A phenylalanine at the very end of the chain marks one edge of the site on this target, a DinB family protein from Chitinophagales.

Target sequence: MKITPPAIEEYPEYFNKYISKVRGEPITELTQGLKKISRLISKQNKKQLAYRYAEGKWNIKEILVHLMDAERVFCYRALRFARKDETPLPSFDENVWVPNSLAGYRKIKSIMEEYAAVRNATTALFSNMDDVMFNCSGIANGRQISVRSILYTICGHELHHIEIIKERYLSF

Starting minibinder, 67 residues: QLTVDELEQILKALFKQLRILKKRARKAAGKDDEEAKRLQELAAIVMQQIQAVDAQEEALSRGAFSQ

Backbone model:
Amino acid sequence: MKITPPAIEEYPEYFNKYISKVRGEPITELTQGLKKISRLISKQNKKQLAYRYAEGKWNIKEILVHLMDAERVFCYRALRFARKDETPLPSFDENVWVPNSLAGYRKIKSIMEEYAAVRNATTALFSNMDDVMFNCSGIANGRQISVRSILYTICGHELHHIEIIKERYLSF
Amino acid sequence: QLTVDELEQILKALFKQLRILKKRARKAAGKDDEEAKRLQELAAIVMQQIQAVDAQEEALSRGAFSQ
Repeated sequence: MKITPPAIEEYPEYFNKYISKVRGEPITELTQGLKKISRLISKQNKKQLAYRYAEGKWNIKEILVHLMDAERVFCYRALRFARKDETPLPSFDENVWVPNSLAGYRKIKSIMEEYAAVRNATTALFSNMDDVMFNCSGIANGRQISVRSILYTICGHELHHIEIIKERYLSF
Repeated sequence: QLTVDELEQILKALFKQLRILKKRARKAAGKDDEEAKRLQELAAIVMQQIQAVDAQEEALSRGAFSQ
């Protein structure tokens, strides 16, 4: 089955900044994204991982935990909508979740092991969906979004944060 | 009043400038230490600009996934 980008009416306009970043087949993007971010992180020392470019901003460990939190939430939304569960789902507040994760106290190896496990579960979930499931939608944070849009958002959200890490956290 | 997108473009430009200044400071270190120090001071000024623009962008954008 071929997964194609969602139509613009399938998702809130806000998500287009993430969805539009995805150029390839999204399941392949998930696998290649894990390799890309793992390679990027493997090159960073303790000082680089703890660096914050401004007061109140996350360090790299916190960004990685945020990526896992969002991926889990989006997978949960996709799961429910693919099961035709029409119950509206809540938002989450990353500015509450990240400080409560204690990411800074974790070893980077532990974080990356969890990251890979989350990604493997995501890949398995979407790889076993059909066209009917990808066309399902539901309400999250008061806004309609399709399962296909969620998959593309997961991919693009990772690409966005890889750009942020490269632009703001590395090369110094 | 600048939009979030415009503030993000400004941040991208400021980080590019910061990278250039820090790279030049590293190249000058050990060869022209006065120039290296001057470049580090300019980088600190650019970092202050980054902090100001970032605070403005954060106040407008408020957590993308909390929506």

The binder's first helix lies against the target's E167, R168 and terminal F172, its second meets target Y53 and K57, and its C-terminal tail reaches an aromatic patch around target Y18, F74 and H157. All structures and binding changes here are computed, not measured. Each mutant is made from and compared with the parent sequence, the best design up to that point.

## Mutant 1: Q51L/D54E

Should Q51L/D54E be adopted, the target is predicted to be held much more tightly. In the binder's second helix, E54 keeps the aspartate's hydrogen bond to target Y53 and salt bridge to K57, and adds a bridge to R168, probably through its longer reach. Binder L51 only grazes the target. The pose also shifts, and neither mutation can be credited alone. This becomes the parent sequence.

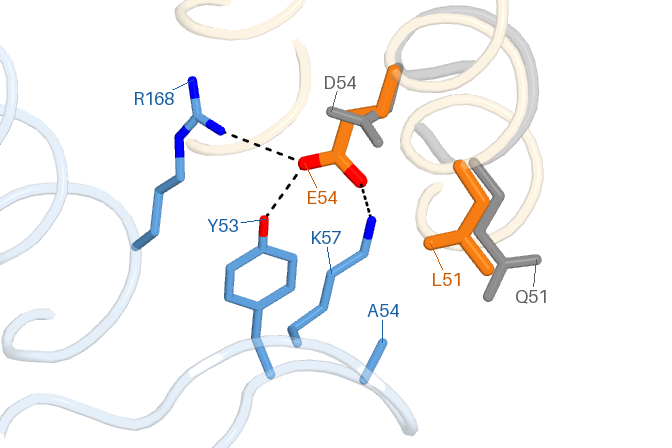
Q51L/D54E, with the old binder laid onto the new pose, old side chains gray, new ones orange, and target Y53, A54, K57 and R168 blue. In every panel, a dashed line is a polar contact in that particular model; only those that persist from model to model count as bonds in the text.

## Mutant 2: D5N/L18I/L51D/E57Q

Calculations indicate that D5N/L18I/L51D/E57Q disfavors complex formation. Binder N5 gains hydrogen bonds to target S20 and the K17 backbone, and binder D51 pairs with target K57. However, binder I18 loses target F172, and Q57 gives up the salt bridge to target K17. The new polar contacts apparently do not repay these losses.

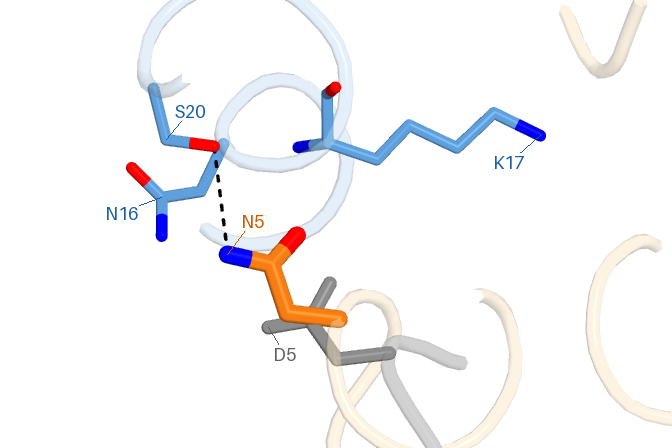
D5N beside target N16, K17 and S20.

## Mutant 3: F15Q/R19T

The F15Q/R19T mutant is one to drop, with far worse predicted binding. In the parent's first helix, F15 rests against target Y53, R168 and F172, while R19 lies along target S171 and F172. Binder Q15 instead touches target E167 and hydrogen-bonds to R168, T19 makes no lasting contact, and the pose moves. Losing both a ring and a long side chain plausibly leaves the target's aromatics uncovered.

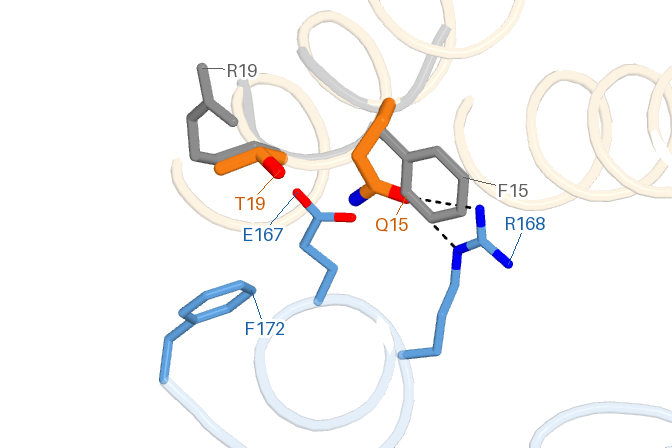
F15Q/R19T near target E167, R168 and F172, with the old binder laid onto the new pose.

## Mutant 4: F15H/R19N

Predicted binding under F15H/R19N is severely impaired. The binder cannot be placed reliably, so there are no new contacts to interpret. The result again suggests that smaller, polar side chains at this pair of positions suit target Y53 and F172 poorly.

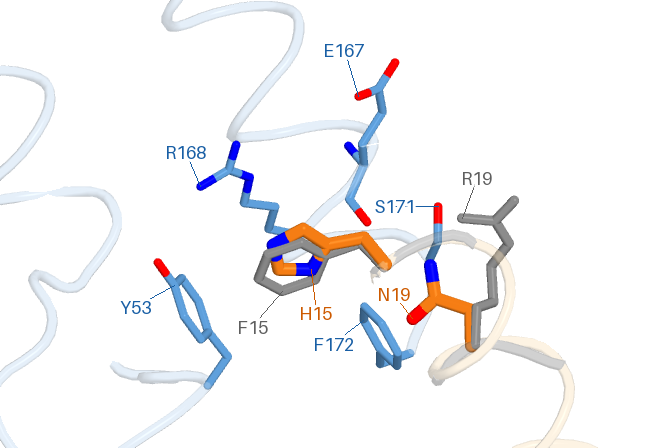
F15H/R19N laid onto the parent's pose, beside target Y53, E167, R168, S171 and F172.

## Mutant 5: V4E/A64Q

The V4E/A64Q mutant's modelled engagement with the target fades. Binder E4 forms a salt bridge with target K17, but binder E57 loses its own, so the lysine may simply be changing partners. In the tail, Q64 touches target Y14 as alanine does, while binder F65 loses target Y18.

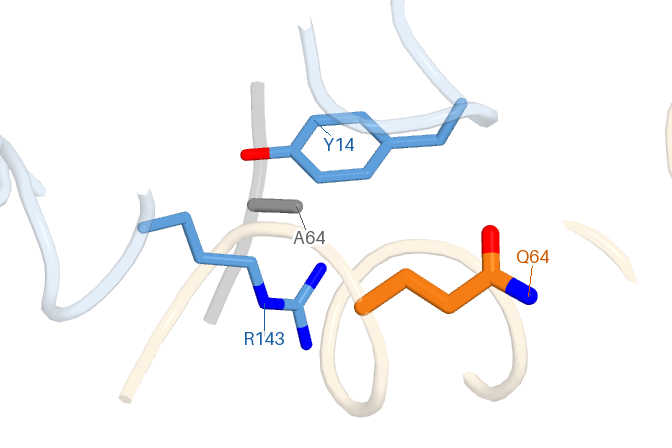
A64Q near target Y14 and R143, with the old binder laid onto the new pose.

## Mutant 6: D5E/L18I/E57L/A64I

Should D5E/L18I/E57L/A64I be adopted, the target is expected to be held more weakly. Binder I64 stays against target Y14, but the other three new side chains find no stable partner. As in mutant 2, binder position 18 loses target F172 and position 57 loses target K17. Either loss could matter, and these mutants do not separate them.

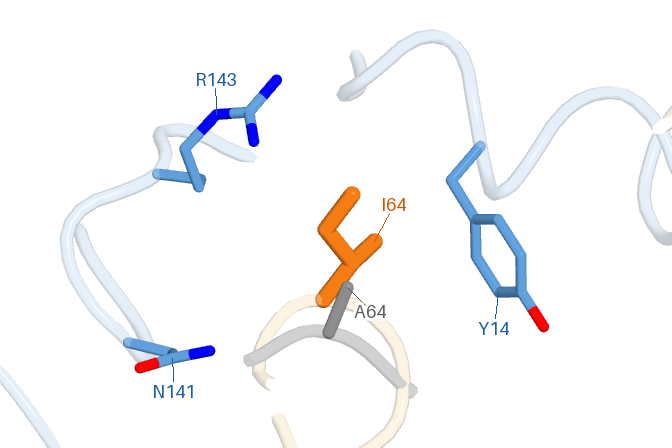
A64I beside target Y14, N141 and R143.

## Mutant 7: V4G/D5M/S66I/Q67R

Calculations indicate that V4G/D5M/S66I/Q67R favors complex formation. Where binder S66 offers only backbone hydrogen bonds, I66 also nestles among target H66, A70, F74, F92 and H157, a ring-lined pocket suited to a hydrophobic side chain. Binder R67 keeps most of the glutamine's contacts and adds a hydrogen bond to target N95, while M5 settles against target N16 and K17. Filling the pocket is a likely contributor, though all four mutations arrive together. All are carried into the new parent sequence.

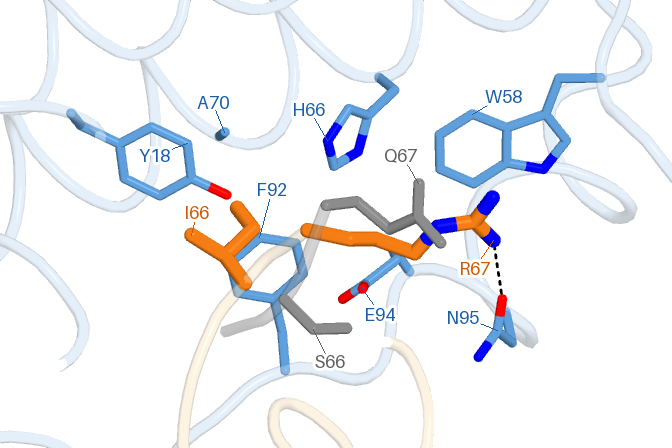
S66I/Q67R among target Y18, W58, H66, A70, F92, E94 and N95.

## Mutant 8: T3R/L11E/L18V/A64Y

The T3R/L11E/L18V/A64Y mutant is set aside, as it is predicted to bind far worse. Binder E11 gains a salt bridge to target R168, and Y64 trades a backbone hydrogen bond to target N141 for contacts with Y14 and R143. Meanwhile, binder V18 and F15 both lose target F172, and M5 leaves target N16 and K17. Looser packing along the first helix may outweigh the gains.

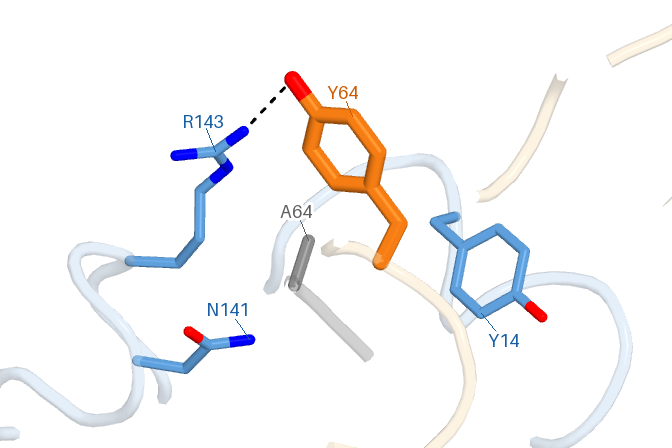
A64Y beside target Y14, N141 and R143.

## Mutant 9: E57G/I66V

Computed binding under E57G/I66V is greatly impaired. Binder G57 cannot pair with target K17, and glycine may also destabilize the second helix. Binder V66 leaves the pocket and merely brushes target Y14 and N141, while neighboring R67 loses target W58. Both the helix and the tail could contribute to the decline.

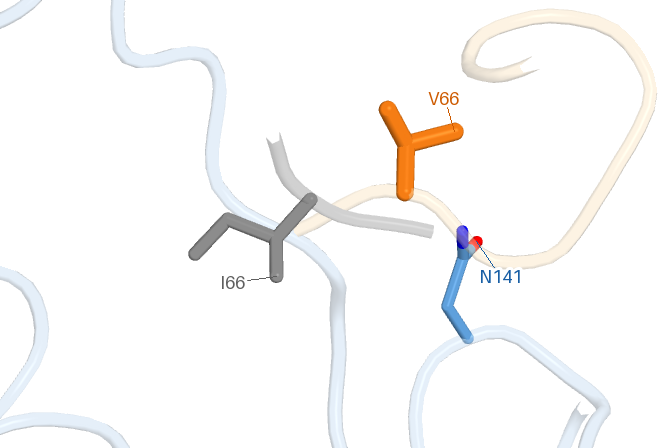
I66V near target N141, with the old binder laid onto the new pose.

## Mutant 10: E8D/F15W

The E8D/F15W mutant's engagement with the target is predicted to intensify. Binder W15 meets the same target residues as phenylalanine, Y53, R168 and F172, and its larger ring may cover them better. The shorter binder D8 gives up a salt bridge to target K21 but escapes the like charge of E163. Either mutation could account for the gain, and both join the parent sequence.

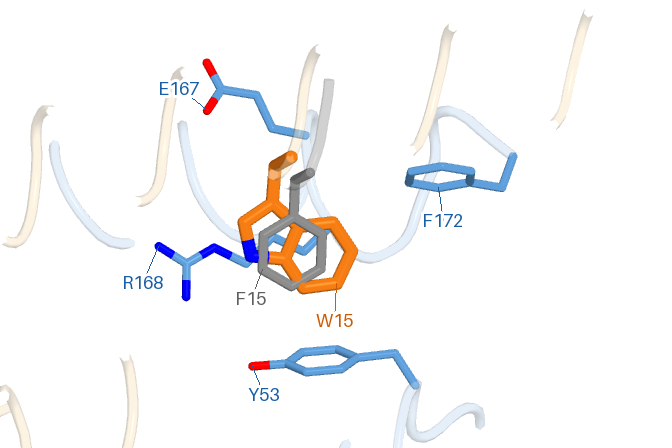
F15W beside target Y53, E167, R168 and F172.

## Mutant 11: A36E/A64N

Should A36E/A64N be adopted, a weaker hold on the target is expected. Binder position 36 has no lasting target contact before or after. N64 moves against target Y14, but binder F65 loses target Y14 and F15, and I66 loses its backbone hydrogen bond to that tyrosine. The asparagine seems to gain its contact at its neighbors' expense.

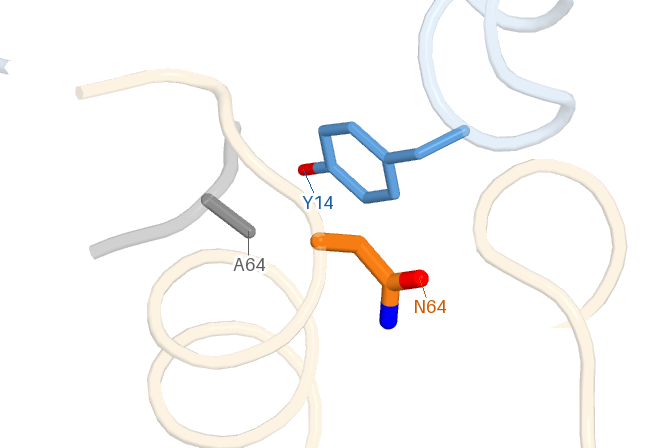
A64N near target Y14, with the old binder laid onto the new pose.

## Mutant 12: K22L/L60F/F65L/R67Y

Calculations indicate that K22L/L60F/F65L/R67Y makes complex formation less favorable. Binder L22 and F60 retain target F172 and Y14, respectively, but the tail rearranges. L65 leaves target P12, Y14, F15 and R143 for N141, Y67 enters the pocket around target F74 and F92, and binder I66 loses its backbone hydrogen bonds. The tyrosine may be competing with isoleucine for the same space.

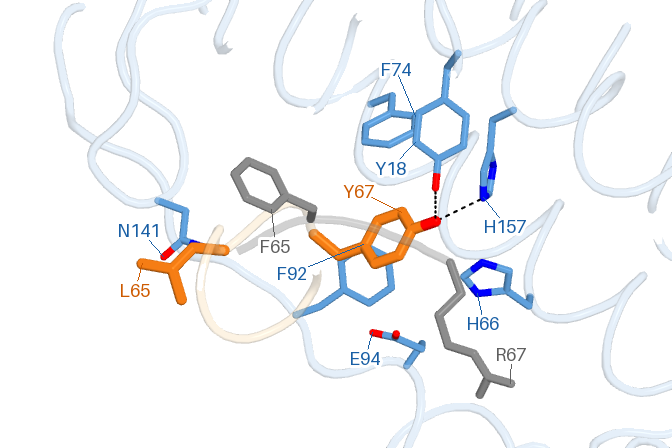
F65L/R67Y near target Y18, H66, F74, F92, E94, N141 and H157, with the old binder laid onto the new pose.

## Mutant 13: M5D/R67H

The M5D/R67H mutant is a discard, with much weaker modelled binding. Binder D5 exchanges packing against target N16 and K17 for a probably repulsive approach to E13. Binder H67 hydrogen-bonds to target Y18, F92 and E94 but lacks the arginine's contacts with W58, N95 and the target histidines. Binder I66 again loses its backbone hydrogen bonds, so both ends of the binder are disturbed.

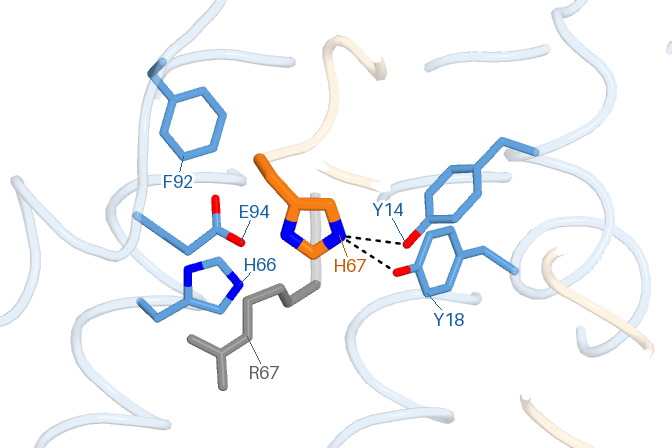
R67H near target Y14, Y18, H66, F92 and E94, with the old binder laid onto the new pose.

## Mutant 14: A52E/S61A

Predicted binding under A52E/S61A is roughly preserved. In the second helix, position 52 stays out of steady contact, and A61 rests on target Y14 just as serine does, suggesting that the serine hydroxyl is dispensable. With no clear gain, the parent sequence is retained.

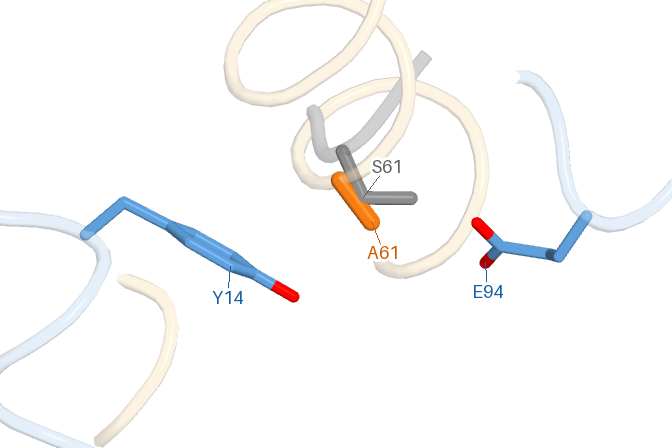
S61A beside target Y14 and E94.

## Mutant 15: T3Q/R19N

The T3Q/R19N mutant's engagement is expected to fade. Binder Q3 loses the threonine's contact with target E13. N19 keeps target S171 and hydrogen-bonds to the E167 backbone, but target F172 parts from binder positions 15, 18, 19 and 22 together. The long arginine may help hold that terminal ring against the helix.

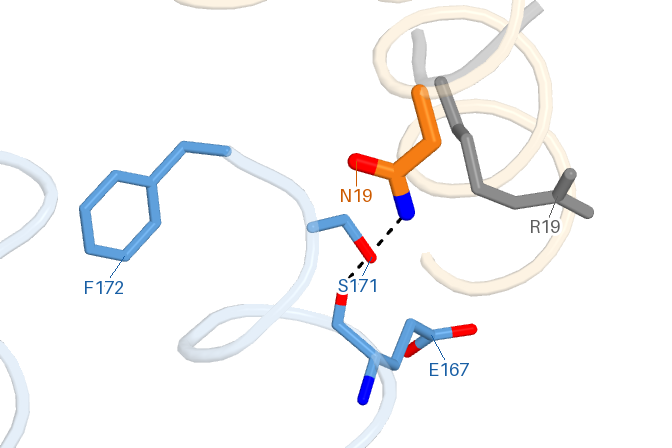
R19N beside target E167, S171 and F172.

## Mutant 16: K22Q/I66V

Should K22Q/I66V be adopted, the target is predicted to be held less tightly. Binder V66 stays in the pocket this time, keeping its backbone hydrogen bonds but no longer packing against target Y18 and A70. Valine therefore need not dislodge the tail, though it seems to fill the space less well. Binder Q22 loses target F172, as do W15 and L18, so either mutation may be responsible.

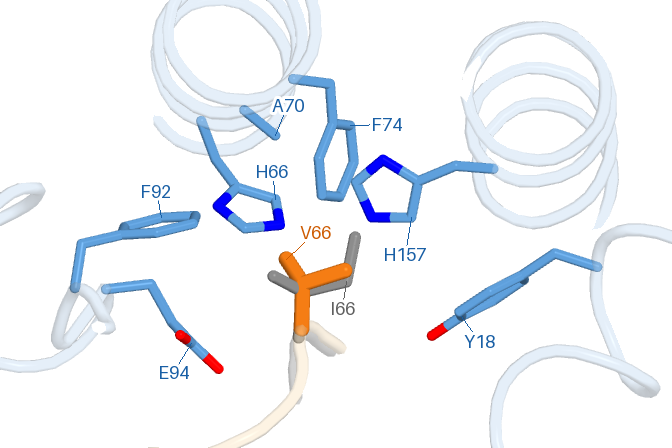
I66V among target Y18, H66, A70, F74, F92, E94 and H157.

## The resulting design

The best design is mutant 10, which carries V4G/D5M/E8D/F15W/Q51L/D54E/S66I/Q67R relative to the start. It is predicted to bind far better than the starting design, with a confidently modelled interface.

Final sequence: QLTGMELDQILKALWKQLRILKKRARKAAGKDDEEAKRLQELAAIVMQQILAVEAQEEALSRGAFIR

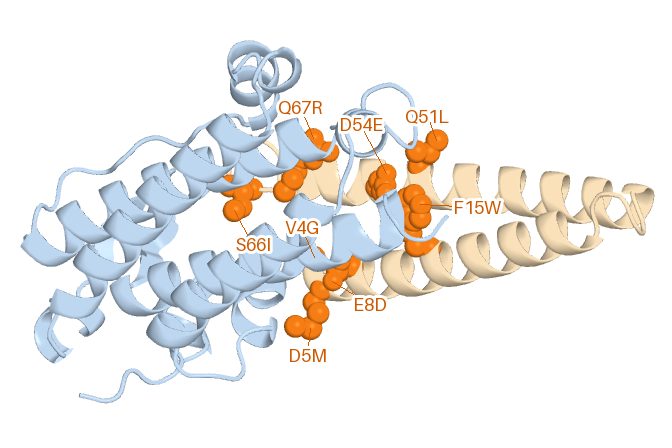
The final complex, with the target pale blue, the binder pale orange and side chains that differ from the start as orange spheres.

## What this target wants

On the binder's first helix, the predictions favor a large aromatic at position 15 against target Y53, R168 and F172, with binder L18, R19 and K22 also gathered around that terminal phenylalanine. Binder M5 supplies packing, and K12 pairs with target E163 and E167. On the second helix they favor glutamates, at 54 for target Y53, K57 and R168 and at 57 for target K17.

In the tail, they favor F65 against target Y14 and F15, isoleucine at 66 in the pocket by target F74 and F92, and R67 beside target W58, E94 and N95, its backbone bonded to the target histidines.

Because every mutant combines mutations, these preferences are inferences. The predictions argue against small polar residues at binder positions 15 and 19, beta-branched residues at 18, loss of the acid at 57, enlarging A64, trimming I66 and placing rings at 67. They repeatedly disfavor mutants that gain a hydrogen bond or salt bridge while loosening the packing around target F172 or unseating the tail.